# Side-chain replacements in a minibinder against XerD

An arginine on a loop of the tyrosine recombinase XerD stood out at this site, offering a positive charge beside a helix lined with histidine, alanine and leucine. A 78-residue helical minibinder was placed against that surface. All structures and binding outcomes here were predicted by computer, and none was measured.

Target sequence: METVNNNLQQFLHFQKVERGLSNNTIQSYGRDLKQYIQYVERVEEIRSARNITRETILHYLYHLREQGRAETSIARAVAAIRSFHQFLLREKLSDSDPTVHVEIPKATKRLPKALTIEEVEALLNSPQGRDPFSLRNKAMLELLYATGMRVSELIGLTLSDIHLSMGFVRCLGKGNKERIIPIGQVATEAVESYLANGRGKLMKKQSHDHVFVNHHGRPLSRQGFWKMLKQLAKNVNIDKPLTPHTLRHSFATHLLENGADLRAVQEMLGHADISTTQIYTHVTKTRMRDVYAHFHPRA

Starting binder: MTEEEKKKEKFEVLQDFLLEVVADSPSKEMAKEVMDHAKKYFGEKYIEFQYEQYEKLFKGEITKEEFKEALRKYRKSQ

Folding the sequences together gives this model.
């Protein structure tokens, strides 16, 4: 699959070679489109230009307005984005031009806000049934919260990545970088329950090793995950739009807030500053204390 | 893996997760929210440096990997 960043390089080369544009013009397009592509890949978690939608672009324009960009700067970015997508369509690198009906949004439009602490807790607890889908959804949410991994990484997990008896999962990130992520009792139990009582029932006659599967037994898609999450959010009265970044931001702030005992640790150490090691150890200790309470060597 | 090794690895994953959330923030307001929550745990100098690096990243002056590496190096130098 060709990435949007590769498409950007093709576009800039085309503008220089085929159109004869000056280096200053190419540099201006490059800056505007580089920021656009970075937003699309990082915030929207989209790697293929074919998956960029009108909404993706509108959210980027909200982002530019949050930056305090002048209206002329936003208009220039829109022109660059439109030129880029028209190039992709003409070269058959995409199937459609998502810019066709894009208008610069009113100044009152804003990026979706992160979830509150209460909304995060409601979302994490929203899968409550013992049916295979409730077990799957609980396992996915608890694993995302425990590891901070991206949705694209979660839905790509295979059974060989899951090492529950040893208490970790293997995650293959961007650039094929592997990382080993320890997980606590809550995530372990949720994944165990799903693998034991859910996944097999959902697999139907399919044969593959992906952990999370859809209602046909095929690997869960990115779209399937977001559809499921939107339904869970609706069930607990969360009306704000969810994006990849707002979800991760909401989990990060919840994790930091639930480290309320970190102040006590910091005061015990006698420092205004506390190292990231101490933060990590305390947060991990809270989650792992439930495991130790059941398996403490002295107990 | 020993329990001590598990704690160390989980800490590094958590740290990278927090740096990525900041780096990928679509607005300075959202980045500041995470950094402000973390300030009492990481200290003012570290968070001030993170703000400076985030602003460079936000302007496109450095890459996300350069941002993350700068923060890792700063922490090791402390």
């Amino acid at each position: 699959m060709e990435t949007v960043n590769n498409n950007l390089q093709q576009f800039l080369h085309f503008q220089k070679v085929e159109r004869g544009l000056s280096n200053n013009t190419i540099q201006s397009y490059g800056r505007d489109l580089k920021q656009y592509i970075q937003y699309v890949e990082r915030v929207e978690e989209i790697r293929s230009a074919r998956n960029i939608t009108r909404e993706t672009i509108l959210h980027y324009l909200y982002h530019l307005r949050e930056q305090g960009r002048a209206e002329t700067s936003i208009a220039r970015a829109v022109a660059a984005i439109r030129s880029f997508h028209q190039f992709l369509l003409r070269e058959k690198l995409s199937d459609s031009d998502p810019t066709v009906h894009v208008e610069i949004p009113k100044a009152t439009k804003r990026l979706p806000k992160a979830l509150t602490i209460e909304e995060v807790e409601a979302l994490l607890n929203s899968p409550q049934g013992r049916d295979p889908f409730s077990l799957r959804n609980k396992a996915m949410l608890e694993l995302l919260y425990a590891t901070g991994m991206r949705v694209s990484e979660l839905i790509g997990l295979t059974l060989s990545d899951i090492h529950l008896s040893m208490g970790f999962v293997r995650c293959l990130g961007k650039g094929n970088k592997e990382r080993i992520i320890p997980i606590g009792q809550v995530a372990t139990e949720a994944v165990e329950s799903y693998l034991a009582n859910g996944r097999g029932k959902l697999m139907k006659k399919q044969s593959h090793d992906h952990v999370f599967v859809n209602h046909h037994g095929r690997p869960l898609s990115r779209q399937g995950f977001w559809k499921m999450l939107k339904q869970l959010a609706k069930n607990v009265n969360i009306d704000k739009p969810l994006t990849p970044h707002t979800l991760r931001h909401s989990f990060a702030t919840h994790l930091l807030e639930n480290g309320a005992d970190l102040r006590a640790v910091q005061e015990m150490l006698g420092h205004a500053d506390i190292s990231t090691t101490q933060i990590y150890t305390h947060v991990t200790k809270t989650r792992m204390r439930d495991v130790y309470a059941h398996f403490h060597p002295r107990a | 893996m020993t329990e001590e090794e598990k704690k160390k690895e989980k800490f590094e994953v958590l740290q990278d997760f927090l740096l990525e959330v900041v780096a990928d923030s679509p607005s300075k307001e959202m980045a500041k929210e995470v950094m402000d929550h973390a300030k009492k745990y990481f200290g003012e100098k570290y968070i001030e440096f993170q703000y400076e690096q985030y602003e460079k990243l936000f302007k496109g002056e450095i890459t996300k990997e350069e941002f993350k590496e700068a923060l890792r190096k700063y922490r090791k130098s402390q």

That arginine, target R150, formed salt bridges with E20 and D24 on the binder's first helix. Binder F17, L18 and V21 lay along the target helix from R248 to L256, with the binder's second helix alongside. Each trial began from the running best, and replacements were carried forward only where stated.

## Trial 1: K8R+E9D+E20K

After K8R+E9D+E20K, the binder was predicted to bind far more loosely. In the first helix, K8 had made no stable contact and E9 had only grazed target Y280, whereas E20 had paired with target R150. The variant could not be placed reliably. Charge reversal beside the arginine was the likeliest cause, though it was not tested alone.

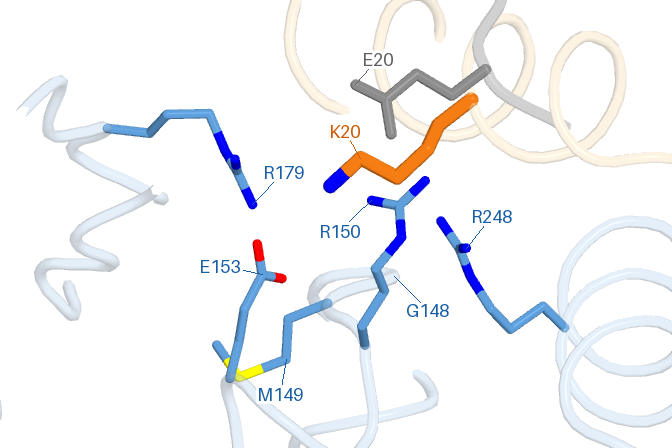
Binder E20K near target R150, R179 and R248, with the old side chain gray, the new one orange and target residues blue. Dashes in these pictures mark polar contacts in a single prediction; the discussion ignores those that don't recur across predictions.

## Trial 2: K6R

Computed binding strength for K6R was higher than for the running best, and the replacement was kept. The lysine, early in the first helix, had no lasting partner. In a shifted pose, arginine hydrogen-bonded to the backbone of target M166 and G167 and rested on P182. Its branched tip, rich in hydrogen-bond donors, probably suited the carbonyls of that loop.

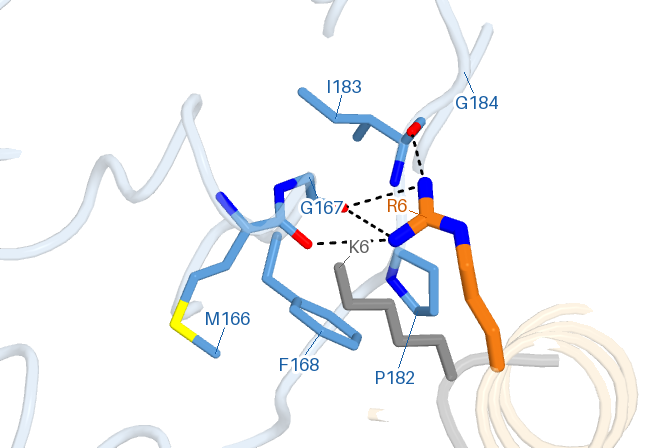
Binder K6R near target M166, G167 and P182, with the old binder laid onto the new pose.

## Trial 3: F17W+E20W

For F17W+E20W, the prediction was a much looser binder than the running best. Binder F17 had nestled against target G148, R248, A252 and L255, while E20 had bridged to R150. No dependable pose emerged. Tryptophan may have crowded the first site, and it removed the charge at the second; either could explain the result.

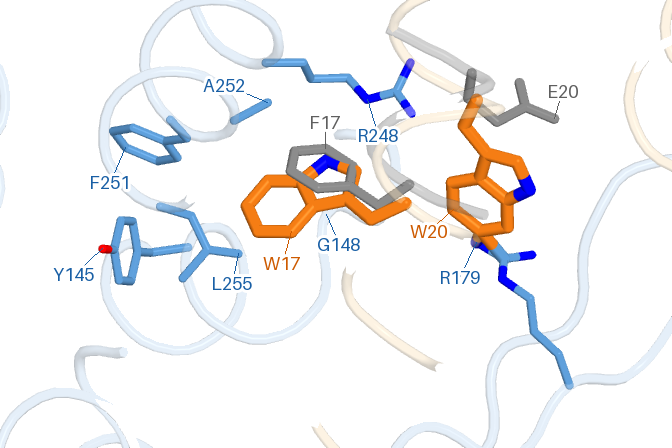
Binder F17W+E20W near target G148, R248, A252 and L255.

## Trial 4: P26G+H37Q

With P26G+H37Q, the binder was expected to hold far more weakly. P26, in the loop after the first helix, had touched target V43, L111 and H245, and its backbone had hydrogen-bonded to target H63. H37, in the second helix, had hydrogen-bonded to target E257. The variant's placement was uncertain, perhaps through a floppier loop, a poorer partner for E257, or both.

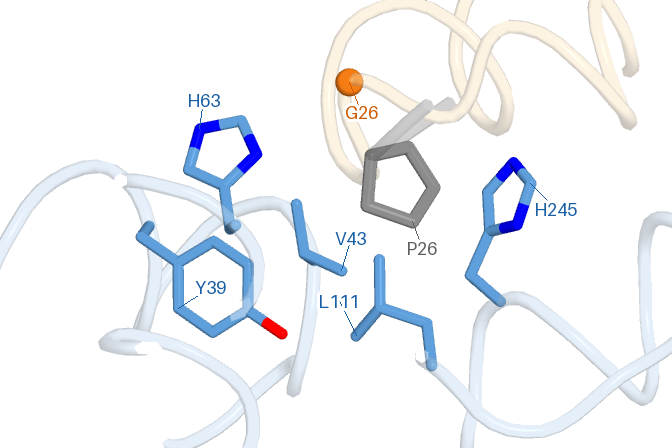
Binder P26G near target V43, H63, L111 and H245, with the variant laid onto the earlier pose.

## Trial 5: D24E+H37N

Modelled affinity for D24E+H37N fell far below that of the running best. Binder D24 had formed salt bridges with target R42 and R150, and H37 had lain against target T253, L256 and E257. No trustworthy complex resulted. Glutamate preserved the charge, so suspicion fell on the short asparagine, without proof.

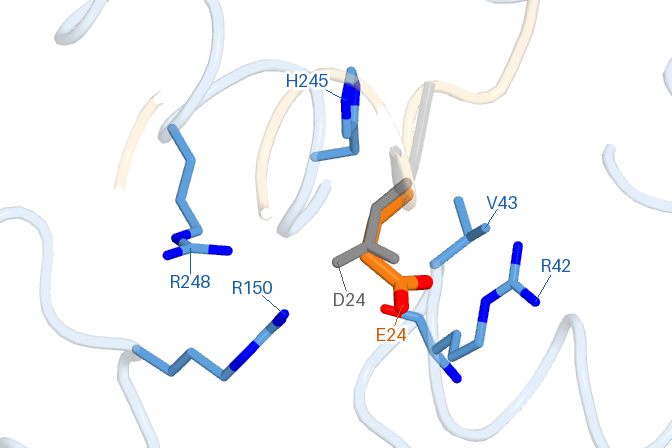
Binder D24E near target R42, R150 and R248, with the variant laid onto the earlier pose.

## Trial 6: P26H+H37K

P26H+H37K came out tighter in the prediction and became the running best. Of the proline's contacts, binder H26 retained target H245. K37 still lay on target T253 and L256, but formed a salt bridge with E257 in place of the hydrogen bond. Binder E20 also gained a salt bridge to target R248. Better charge pairing plausibly helped, although neither replacement could be credited alone.

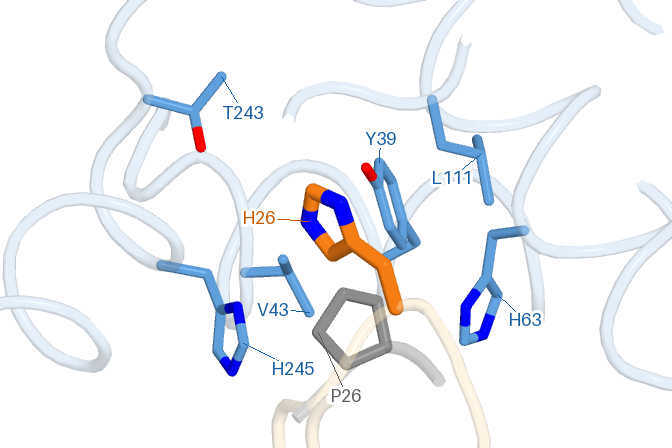
Binder P26H near target V43, H63, L111 and H245.

## Trial 7: V34L+Y41N

After V34L+Y41N, predicted binding was looser. In the second helix, L34 reached beyond the valine's partner, target H249, to A252 and L256, while N41 kept the tyrosine's hydrogen bond to the L256 backbone. However, the pose moved: binder F17 lost target R248, and binder L18 lost A252 and L256. Added bulk may have displaced the first helix, outweighing its new contacts elsewhere.

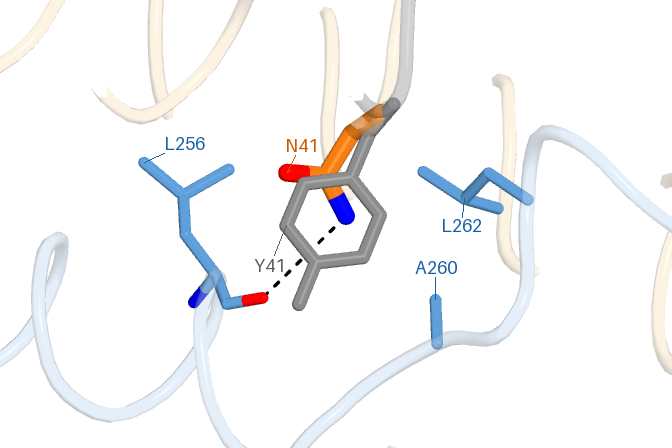
Binder Y41N near target L256, A260 and L262, with the old binder laid onto the new pose.

## Trial 8: L14Y+F58V

Expected binding strength for L14Y+F58V was far lower than for the running best. Binder L14 had just brushed target D261, and F58, in the third helix, had leaned on target Q67. The variant found no convincing position, a loss these modest contacts did not explain.

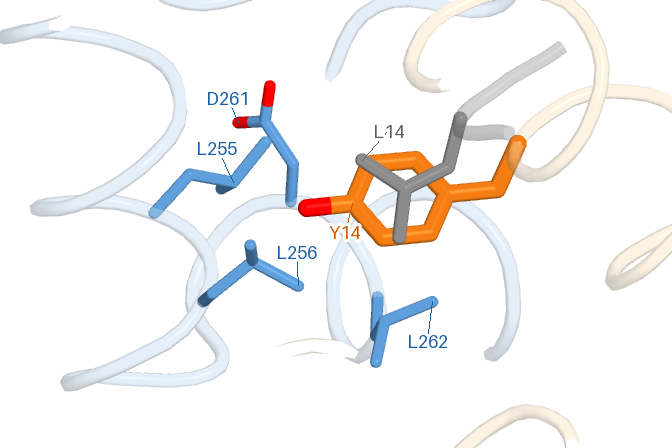
Binder L14Y near target L255, L256, D261 and L262.

## Trial 9: S25L+V34I+K37H

The computed outcome for S25L+V34I+K37H was a much looser binder. The backbone of binder S25 had hydrogen-bonded to target H245, V34 had touched target H249, and K37 had paired with target E257. The new pose was unreliable. Histidine probably gave up the salt bridge, but earlier designs had accommodated it, so extra bulk at 25 or 34 may have contributed.

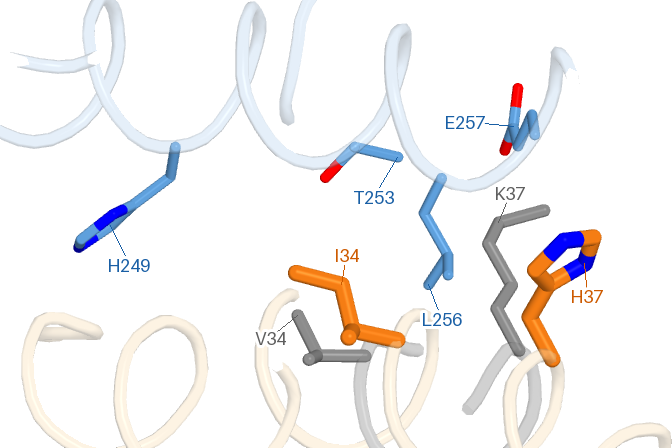
Binder K37H+V34I near target H249, T253, L256 and E257.

## Trial 10: E9L+D24E+F49Y

After E9L+D24E+F49Y, the binder was predicted to bind tighter, and all three were kept. Position 9, previously without a stable partner, now set leucine against the nonpolar target residues I180 and P182. E24 retained the aspartate's links to target R150 and H245 and added a salt bridge to R248. Position 49 remained off the interface.

The pose shifted, bringing binder F11 onto target L269. Hydrophobic packing and the longer acid were both plausible contributors. D24E had also appeared in trial 5, so its presence alone did not decide either outcome.

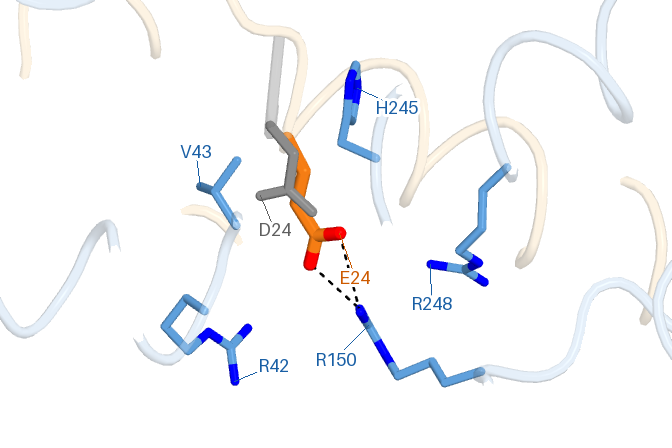
Binder D24E near target R42, R150, H245 and R248.

## Trial 11: V13A+D16R

Modelled binding for V13A+D16R was stronger than for the running best, and both were carried forward. A13 kept the valine's contact with target I181. Where D16 had lacked a regular partner, R16 lay against target R179 despite their shared charge. Binder L9 also gained target I279. Arginines can stack, which may have offset the repulsion, but the smaller residue at 13 could equally have helped.

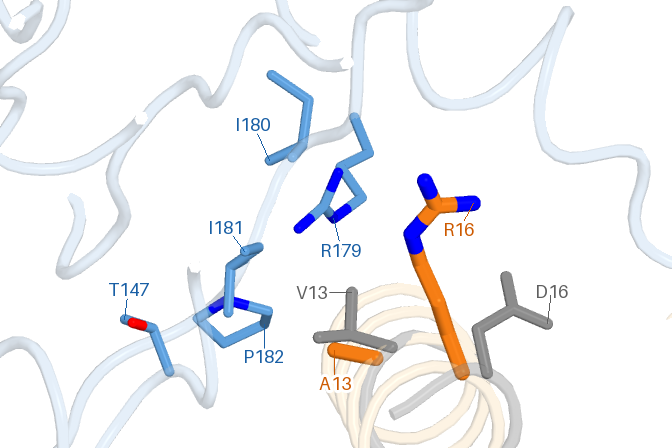
Binder V13A+D16R near target T147, R179 and I181.

## Trial 12: A13D

For A13D, the prediction was a looser binder than the running best. Aspartate preserved the contact with target I181 and added a salt bridge to R179. Stripping water from a charge beside isoleucine may have cost more than the bridge returned. Binder R16 also gained a hydrogen bond to the backbone of target T147, but came close to the positive R248.

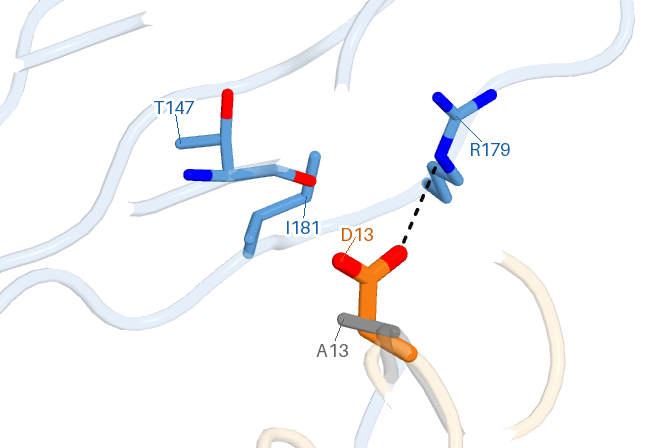
Binder A13D near target T147, R179 and I181.

## Trial 13: E29S+K64R

With E29S+K64R, the binder was expected to bind far more loosely. Position 29 in the second helix went from no stable contact to grazing target E66. In the fourth helix, K64 had skimmed target R42, whereas R64 hydrogen-bonded to its backbone and formed a salt bridge with target E45. These apparent gains left the outcome unexplained.

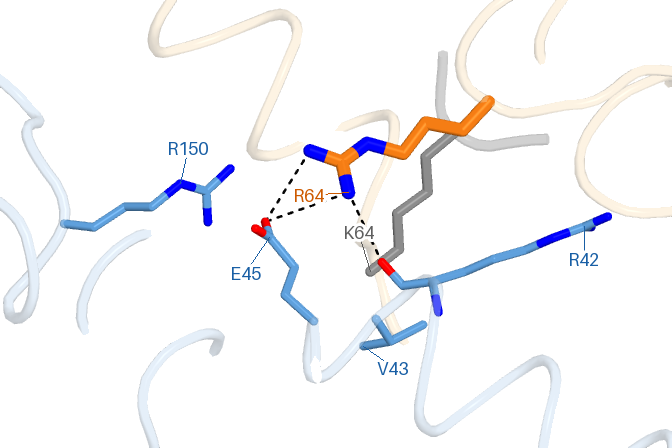
Binder K64R near target R42, V43, E45 and R150.

## Trial 14: K7R+L14A

Computed affinity for K7R+L14A was lower than for the running best. Position 7 still met target M268, and position 14 still brushed target L255 and L262. Although contacts with target I274 appeared, binder R6 lost its hydrogen bond to the backbone of target I183, and L9 lost target I180. The cost may therefore have been indirect.

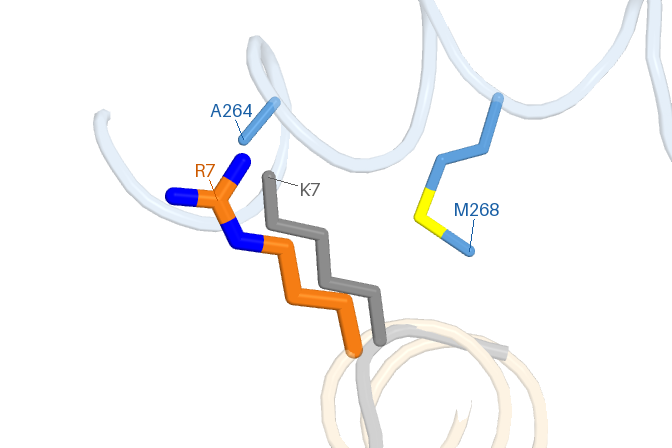
Binder K7R near target A264 and M268.

## Trial 15: F17I+L57I

F17I+L57I came out looser than the running best in the prediction. I17 retained target G148 and A252 but lost the phenylalanine's contacts with R248 and F251. Neighbouring binder residues A13, L18 and V21 also lost packing. Position 57 stayed off the interface, making the missing ring the more likely cause.

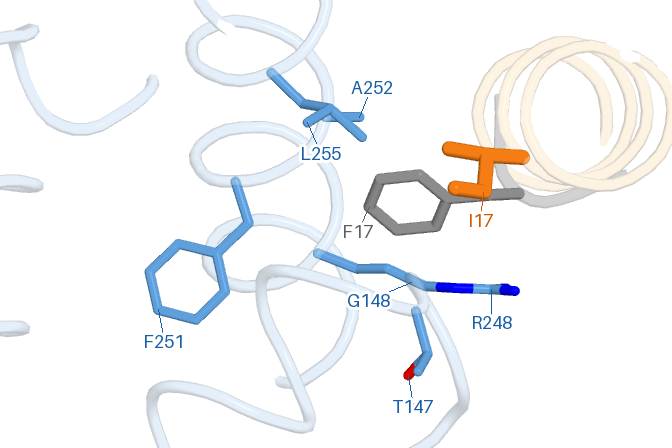
Binder F17I near target G148, R248, F251 and A252.

## Trial 16: E4Q+S25V

After E4Q+S25V, predicted binding was far weaker. Neither E4 nor S25 had held a persistent target contact in the running best, yet the variant could not be positioned with confidence. Contacts gave no explanation, though the binder's loop may have needed a small polar residue to keep its shape.

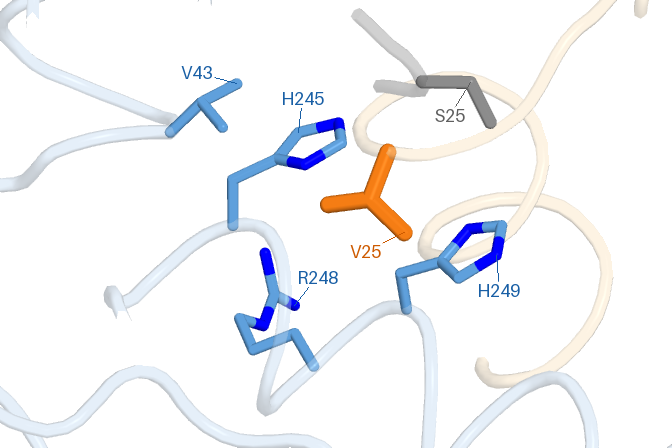
Binder S25V near target V43, H245, R248 and H249.

## The resulting design

The overall best came from trial 11 and carried K6R+E9L+V13A+D16R+D24E+P26H+H37K+F49Y. It was predicted to bind far more strongly than the starting binder, with a confidently modelled interface.

Final binder: MTEEERKKLKFEALQRFLLEVVAESHSKEMAKEVMDKAKKYFGEKYIEYQYEQYEKLFKGEITKEEFKEALRKYRKSQ

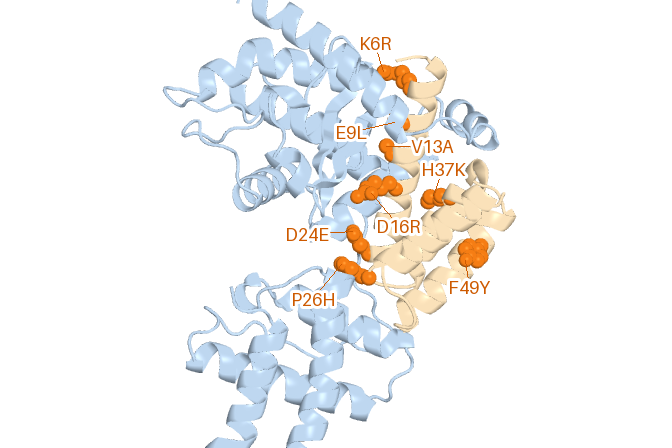
The final complex, with the target pale blue, the binder pale orange and side chains that differ from the start as orange spheres.

## What XerD wanted from a binder

The predictions favored acids at binder positions 20 and 24, facing target R150 and R248, and phenylalanine at 17 against target G148, R248, F251 and A252. Arginine at 6, reaching the target backbone at M166 and G167, was the only gain isolated by a single replacement. Within combinations, they favored leucine at 9 on target I180 and P182, alanine at 13 on I181, arginine at 16 beside R179, histidine at 26 on H245, and lysine at 37 opposite E257. Binder L18, V21, V34 and Y41 completed the packing along the target helix.

The predictions disfavored aspartate at 13 and, with less certainty because replacements were grouped, loss of the acid at 20, tryptophan or isoleucine at 17, larger hydrophobic residues at 25, and glycine at 26. A new salt bridge did not by itself ensure tighter predicted binding, and several weaker variants had gained contacts while disturbing those of the first helix.